A binding site made mostly of β-strands poses a mixed chemical problem. Nonpolar side chains lie close to charged and polar ones, and a binder has to cover the former without burying the latter unpaired. The target here was a DUF1934 domain-containing protein from Proteinivorax, and the binder was a 70-residue minibinder. All structures and effects on binding were computed, not measured.

Target sequence: MDSINLIISSSQNNEGERSNIQVDAKGKLYTKSGTDYIVYDEPEGTGLDGTTTTVKVKEGKVTLIRSGMTNMKQIFFPGEKTESIYKTPYGNFLVEVDAQNVEVQKFDNEIKIYLEYNLRVAGESVGHQTLNLTAIKP

Starting binder: SSSYPPESTRREVFRLYLREKSFRHQPDPRMLAKMVAFVESGDAEETARSLTDRERRIFESLLDRVERRQ

This is the structural model for those sequences.
């Protein structure tokens, strides 16, 4: 299990206004049975305080698993609409993802993940999202 | 703002909340639950009363914006 630095950027277009956010974190990277695992604690002030995120990468599929104060498992696979349950102390909410693009690039000292998807929460469209995650070995 | 806005207004408030306040990481679970309850009940005063000061400012701002567009 290797220590890594994570740069996570997300963006959304909201009524012609674009917004971007970047989050830096420290985490761990390991590979088991051909699957890469990136594990990190969500930083304070992100709305996911007390949550651990695991990013699982296998064969062109990215699975995002959140556990702790909130729990969710969301699959991103191009052309596939997937559902998950956002489990919280205040209720469970349906989350729907329609992944448009999933790209993974692996280099000697880093993994780059790009997700492009449409998001719906509790029956309402949140819109088009992009997420870039770079995991870098020091 | 109406005490009992129509369903279309409540859904638009919820949609704007999701797009503006939760798009980056997942919605804050407490506020999400309150917004879902608001869509179902329609009771804007009870919703506002149940929110923290920070949550209430967000909620009332969104409701005002949607109602001005109506």

The starting binder met the target through helix 1, helix 2 and the loop between them. Each design was built from the best one so far, called the reference, and compared with it. Mutations always refer to the binder.

## Design 1

R15K, F23L, R30P and R69E together lowered predicted affinity. L23 left the target's Q12 for S10, S11, S19, N20 and I21, while K15 settled against target E124. P30 still touched the target's Y90, and position 69 remained off the interface. Binder Q26 lost contact with target R66. No one mutation could be blamed, and the starting binder remained the reference.

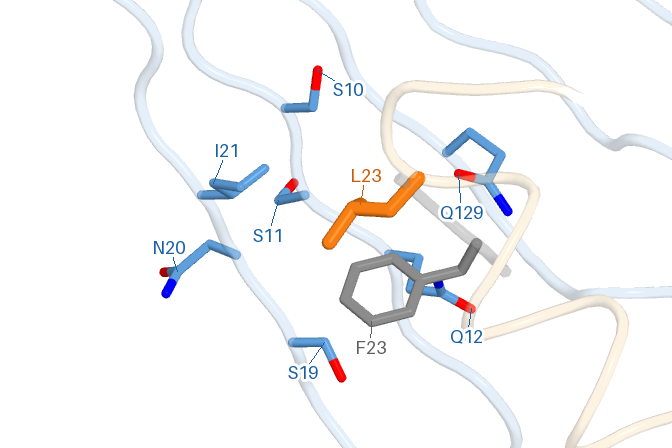
F23L near target S10, S11, Q12 and I21, with the old side chain gray, the new one orange and target residues blue. Each close-up shows one of several predicted models, with close polar atoms joined by dashes; a bond that most other predictions lack is treated as absent in the text.

## Design 2

F23L alone left predicted affinity about the same. Leucine kept the contact with target Q12, added S11 and I21, and made a backbone hydrogen bond to S10. It was not kept, but its neutrality suggested that design 1 suffered from the other mutations or from the combination.

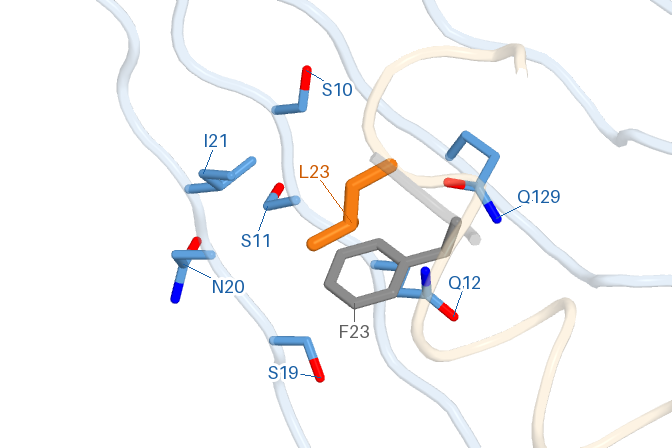
F23L beside target S10, S11, Q12 and I21.

## Design 3

With L16E in helix 1, the modelled interface was essentially unchanged. The leucine had no consistent target contact, whereas the glutamate sat near the like charge of target E17. Binder R15 gained a salt bridge to target E124, and binder R19 lost contact with V126. These shifts may have offset each other.

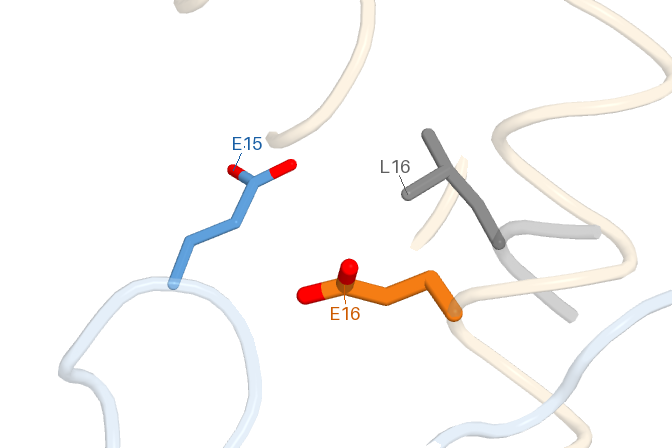
L16E with target E15.

## Design 4

The combination of L18V, R30E, L32F and R69M was predicted to bind far more weakly. No reliable complex emerged, so the new contacts were unknown. In the reference, L18 lay against the target's V121 and V126, L32 against Y86 and F93, and R30 against Y90. Reshaping both hydrophobic contacts at once may have been too disruptive.

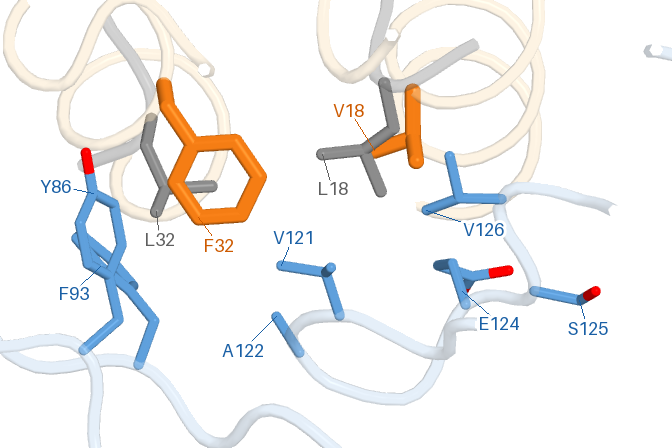
L32F and L18V with target Y86, F93, V121 and V126.

## Design 5

F14H, R15N, L18F and R19H, all in helix 1, were expected to reduce affinity sharply. Again the binder could not be placed with confidence. The mutations replaced much of the helix's binding face, including F14, which had covered target A122 and E124, and R19, which had touched N14 and V126 and made a backbone hydrogen bond to Q12. Their individual effects could not be separated.

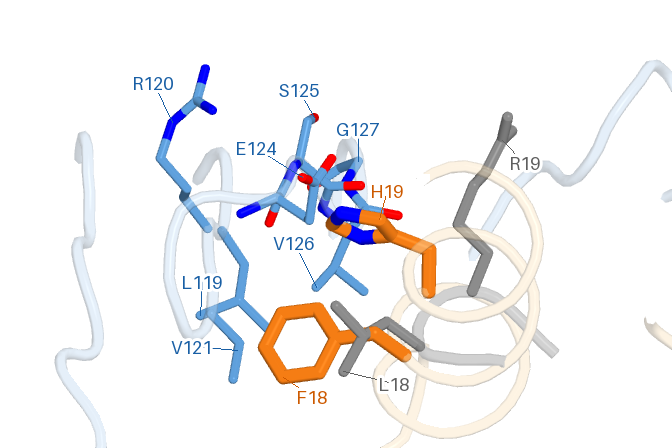
R19H and L18F near target V121, E124 and V126, with the variant laid onto the earlier design's pose.

## Design 6

L32A in helix 2 made the modelled interaction weaker. Leucine had spanned the target's Y86 and F93, but alanine reached only F93. A methyl group probably covered too little of this aromatic surface.

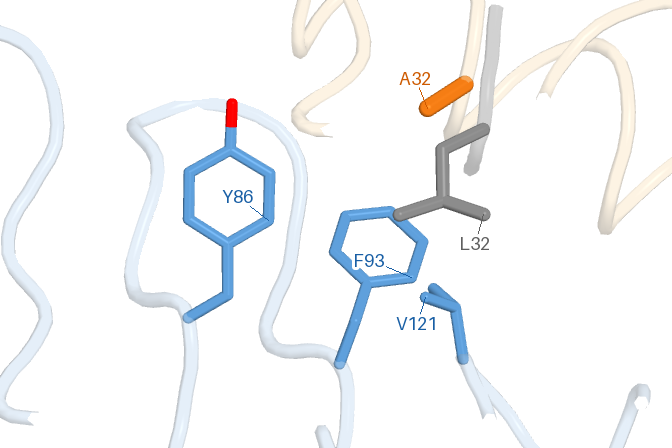
L32A with target Y86, F93 and V121.

## Design 7

After A33V, the modelled interface deteriorated. Valine kept alanine's contact with target Y90 and added F93. Elsewhere, binder F23 reached target L48 and binder Q26 hydrogen-bonded to T70, while binder E20 approached the like-charged target E17. The added contacts did not explain the loss, although that repulsion or the awkward fit of a β-branched residue in a helix may have contributed.

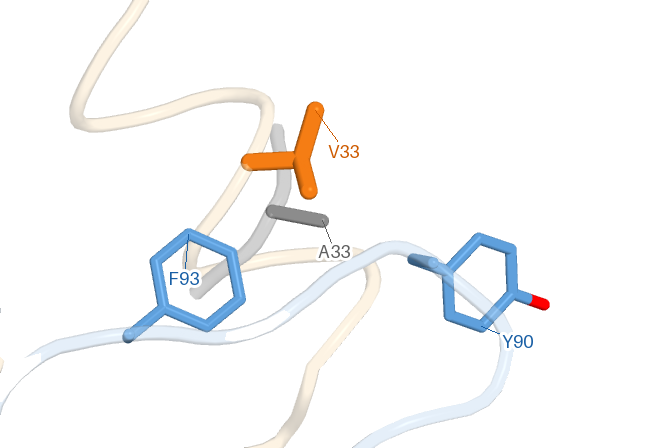
A33V beside target Y90 and F93.

## Design 8

Predicted affinity was much lower with L18R, R19G, R30N and A33T. The model gave no dependable binding arrangement. Plausible liabilities included a charge where leucine had met the target's V121 and V126, and a helix-destabilizing glycine in place of R19, but neither was tested alone.

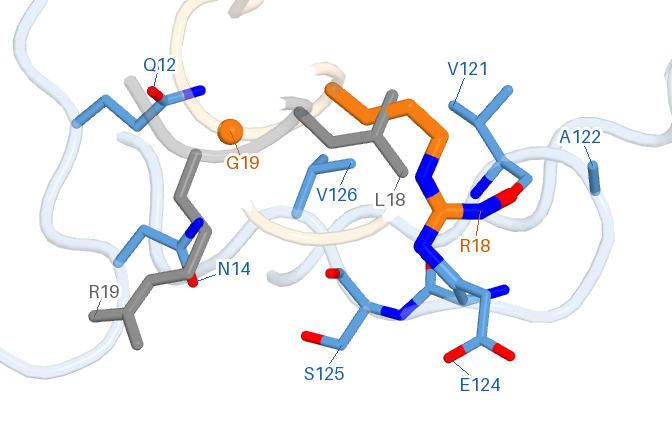
L18R and R19G with target Q12, N14, V121 and V126.

## Design 9

The L18I design was predicted to bind more weakly. Isoleucine touched the same target residues as leucine, V121 and V126, so the contacts offered no explanation. The two side chains are isomers, and branching next to the backbone may have suited the helix or the local fit less well.

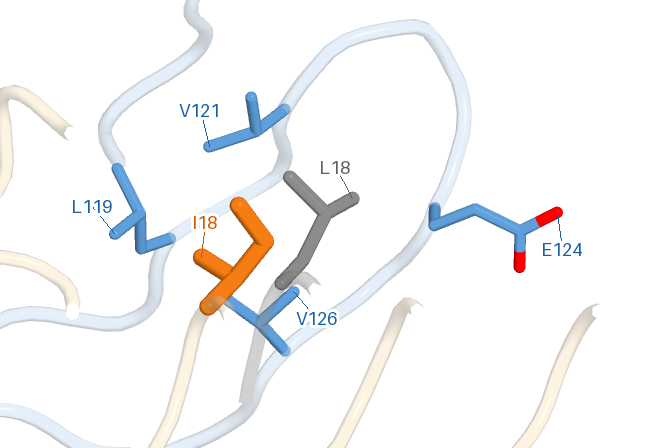
L18I among target L119, V121, E124 and V126.

## Design 10

L18T also lowered predicted affinity. Threonine lost the target's V121 and only grazed V126. It shares isoleucine's β-branch but is smaller and more polar, so the two results suggested that this position needed leucine's shape as well as its hydrophobicity. The starting binder was still the reference.

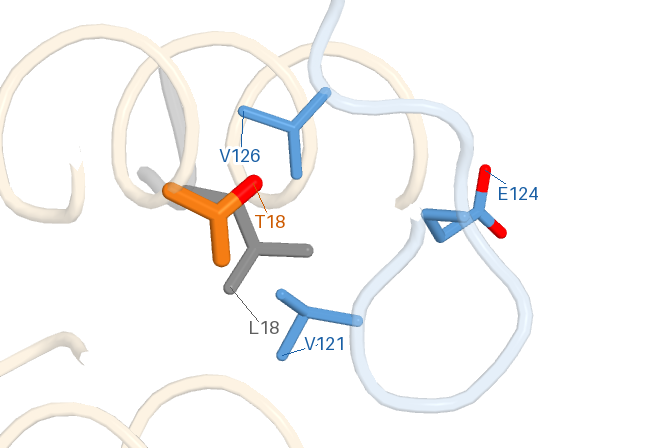
L18T with target V121, E124 and V126.

## Design 11

F23W made little difference to the modelled interaction. Tryptophan lay against target I21 instead of Q12, and binder R24 gained a backbone hydrogen bond to target R66. Together with design 2, this suggested that loop position 23 tolerated hydrophobic side chains of quite different sizes. The mutation was not kept.

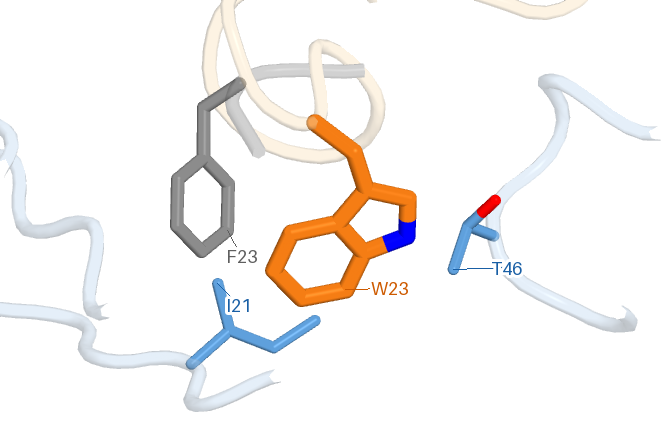
F23W with target I21 and T46, with the old binder laid onto the new pose.

## Design 12

H25L, in the same loop, gave higher predicted affinity. Histidine had rested against the target's L48, whereas leucine sat among M72, Q74, F76, Y117 and L119. This largely hydrophobic pocket probably suited an aliphatic side chain better than a polar imidazole. Backbone hydrogen bonds also formed from binder S22 to target Q129 and from binder R24 to target R66, though binder E20 came close to target E17. This design became the reference.

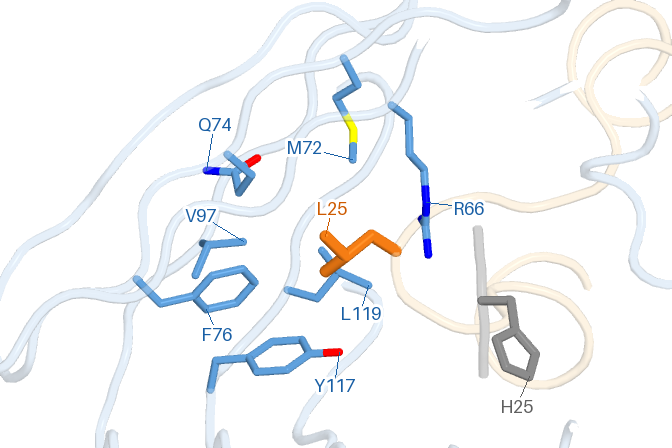
H25L among target M72, Q74, F76, Y117 and L119, with the old binder laid onto the new pose.

## Design 13

R11Q, L18R, R24F and L25M caused a large drop in predicted affinity. Q11 gave up the salt bridge to target E124, and F24 the one to E42. R18 hydrogen-bonded to the target's V121 backbone but lost V126, and binder F14 came away from A122 and E124. M25 stayed in the pocket, so the lost charge pairs and the disturbed helix 1 were likelier causes, though unproven.

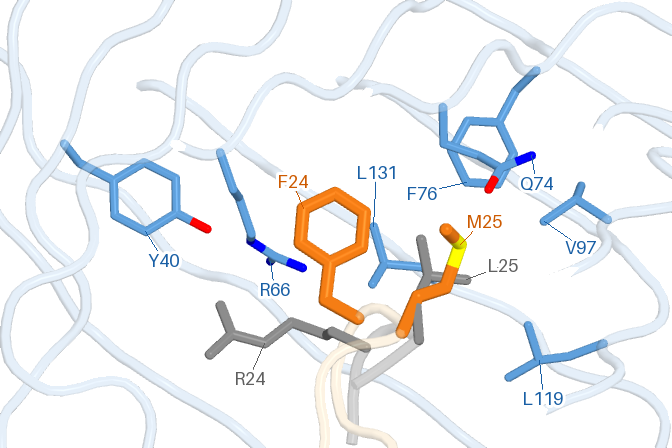
L25M and R24F with target R66, Q74, F76, L119 and L131.

## Design 14

Predicted affinity held roughly level with D64E. Neither acid at this helix 4 position made lasting contact with the target, so an extra methylene presumably had little to act on. The reference stayed as it was.

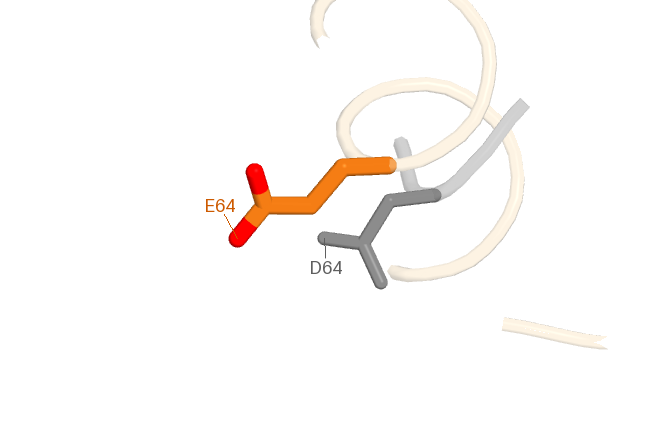
D64E, with no target residue close enough to be drawn.

## Design 15

The modelled interface deteriorated greatly with F14M, R24N, D28Q and L32F. N24 hydrogen-bonded to target Y40 but lost arginine's salt bridge to E42 and its contacts with I8, V23 and L131. M14 no longer reached target A122, F32 traded Y86 for A122, and Q28 leaned on G47. Binder R19 also lost a salt bridge to target E15. Any of these changes could have contributed.

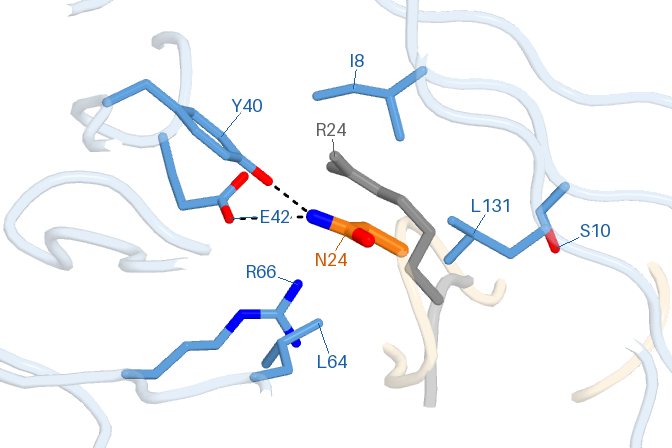
R24N with target Y40, E42, R66 and L131.

## Design 16

Q26T was expected to enhance affinity. Threonine kept the loop's hydrogen bond to target R66 and its contacts with M72 and Y86, while giving up L48. Binder P29 now touched target Y86 as well. A shorter, less flexible side chain may have supplied the same hydrogen bond at a lower entropic cost. This design, carrying H25L and Q26T, became the reference.

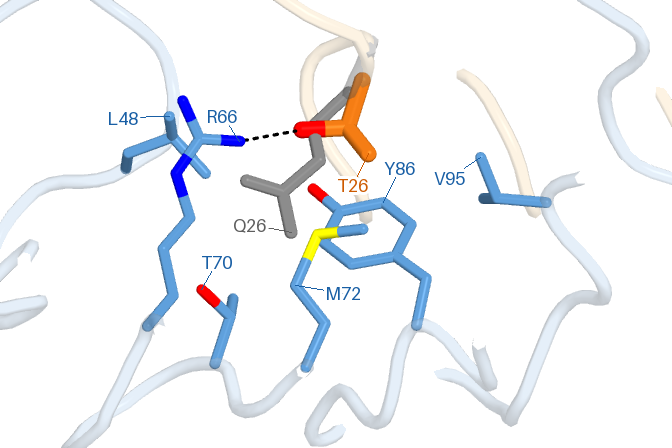
Q26T with target L48, R66, M72 and Y86.

## Design 17

With L18I, F23M, R24K and L32Y, the modelled interaction became much weaker. K24 preserved the salt bridge to target E42, and M23 spread over the strands around S10 and I21. However, I18 lost target V126, Y32 lost Y86 and V121, and binder R11 and F14 both let go of E124. L18I had already been unfavorable alone, but its share of this loss was unknown.

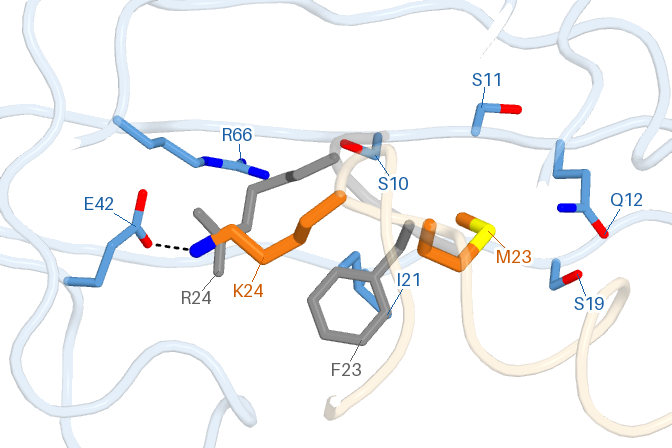
R24K and F23M with target S10, Q12, I21, E42 and R66.

## Design 18

S22A, F23L, V36L and L51M together were predicted to bind more tightly. A22 retained the backbone hydrogen bond to target Q129, which needs no serine hydroxyl. L23 extended beyond target I21 to S10, S11, Q12, S19 and N20, and L36 reached A122 as well as F93. M51 stayed off the interface. Binder R65 gained a salt bridge to target E17, while binder L32 lost V121 and A33 lost Y90.

Broader hydrophobic coverage may have helped, but no single mutation could be credited, and F23L had been neutral in the starting binder. All four were carried into the new reference.

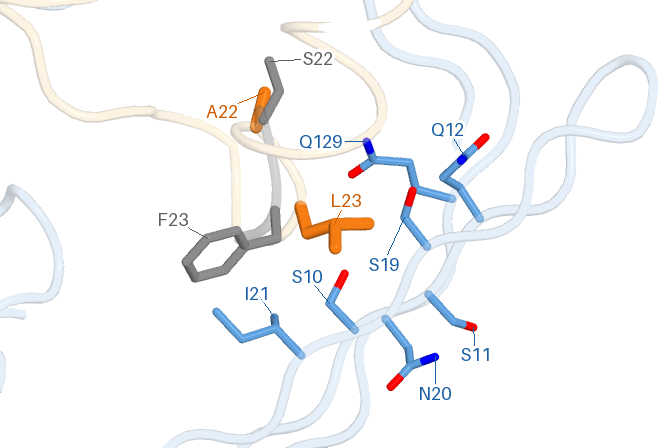
F23L and S22A with target S10, Q12, I21 and Q129.

## Design 19

R11Y left predicted affinity much as it was. The helix 1 arginine, which had once formed a salt bridge with target E124, only brushed it in this reference, and tyrosine did the same. There was apparently little to lose here, and the mutation was not kept.

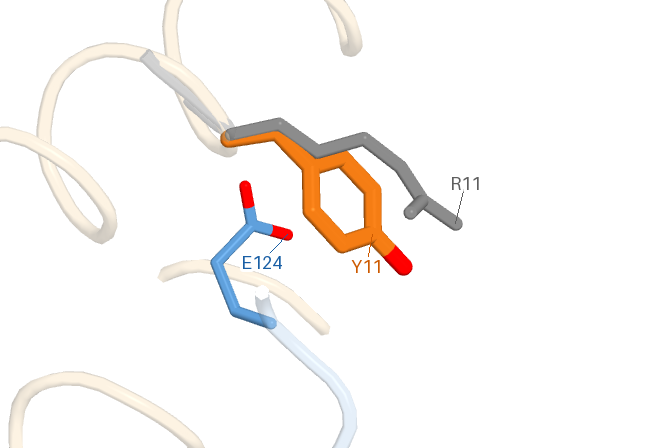
R11Y beside target E124.

## What the predictions favor

The best binder was design 18, with S22A, F23L, H25L, Q26T, V36L and L51M. Its predicted affinity was much higher than that of the starting binder, and its interface was modelled with confidence.

Final binder: SSSYPPESTRREVFRLYLREKALRLTPDPRMLAKMLAFVESGDAEETARSMTDRERRIFESLLDRVERRQ

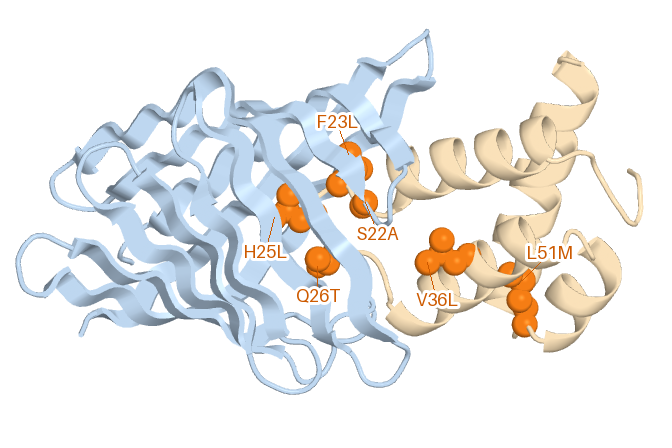
The final complex, with the target pale blue, the binder pale orange and side chains that differ from the start shown as orange spheres.

The predictions favored leucine at each of the main hydrophobic patches: position 25 in the pocket around target M72, F76 and Y117, position 18 against V121 and V126, and position 32 across Y86 and F93. Binder P29 and L36 extended the coverage of the target's aromatic surface. Position 23 accepted leucine, phenylalanine or tryptophan.

For polar contacts, the predictions favored a compact threonine at 26, hydrogen-bonded to target R66, with the loop backbone bonding to Q129, R66 and Y86. Binder arginines met the target's acids, R19 with E15, R24 with E42, and R65 and R69 with E17, although none of these arginines was tested alone.

The changes to avoid, according to the predictions, were β-branched residues at 18, alanine at 32 and valine at 33. Every design that replaced L18 or L32 had lower predicted affinity, even when it gained contacts elsewhere.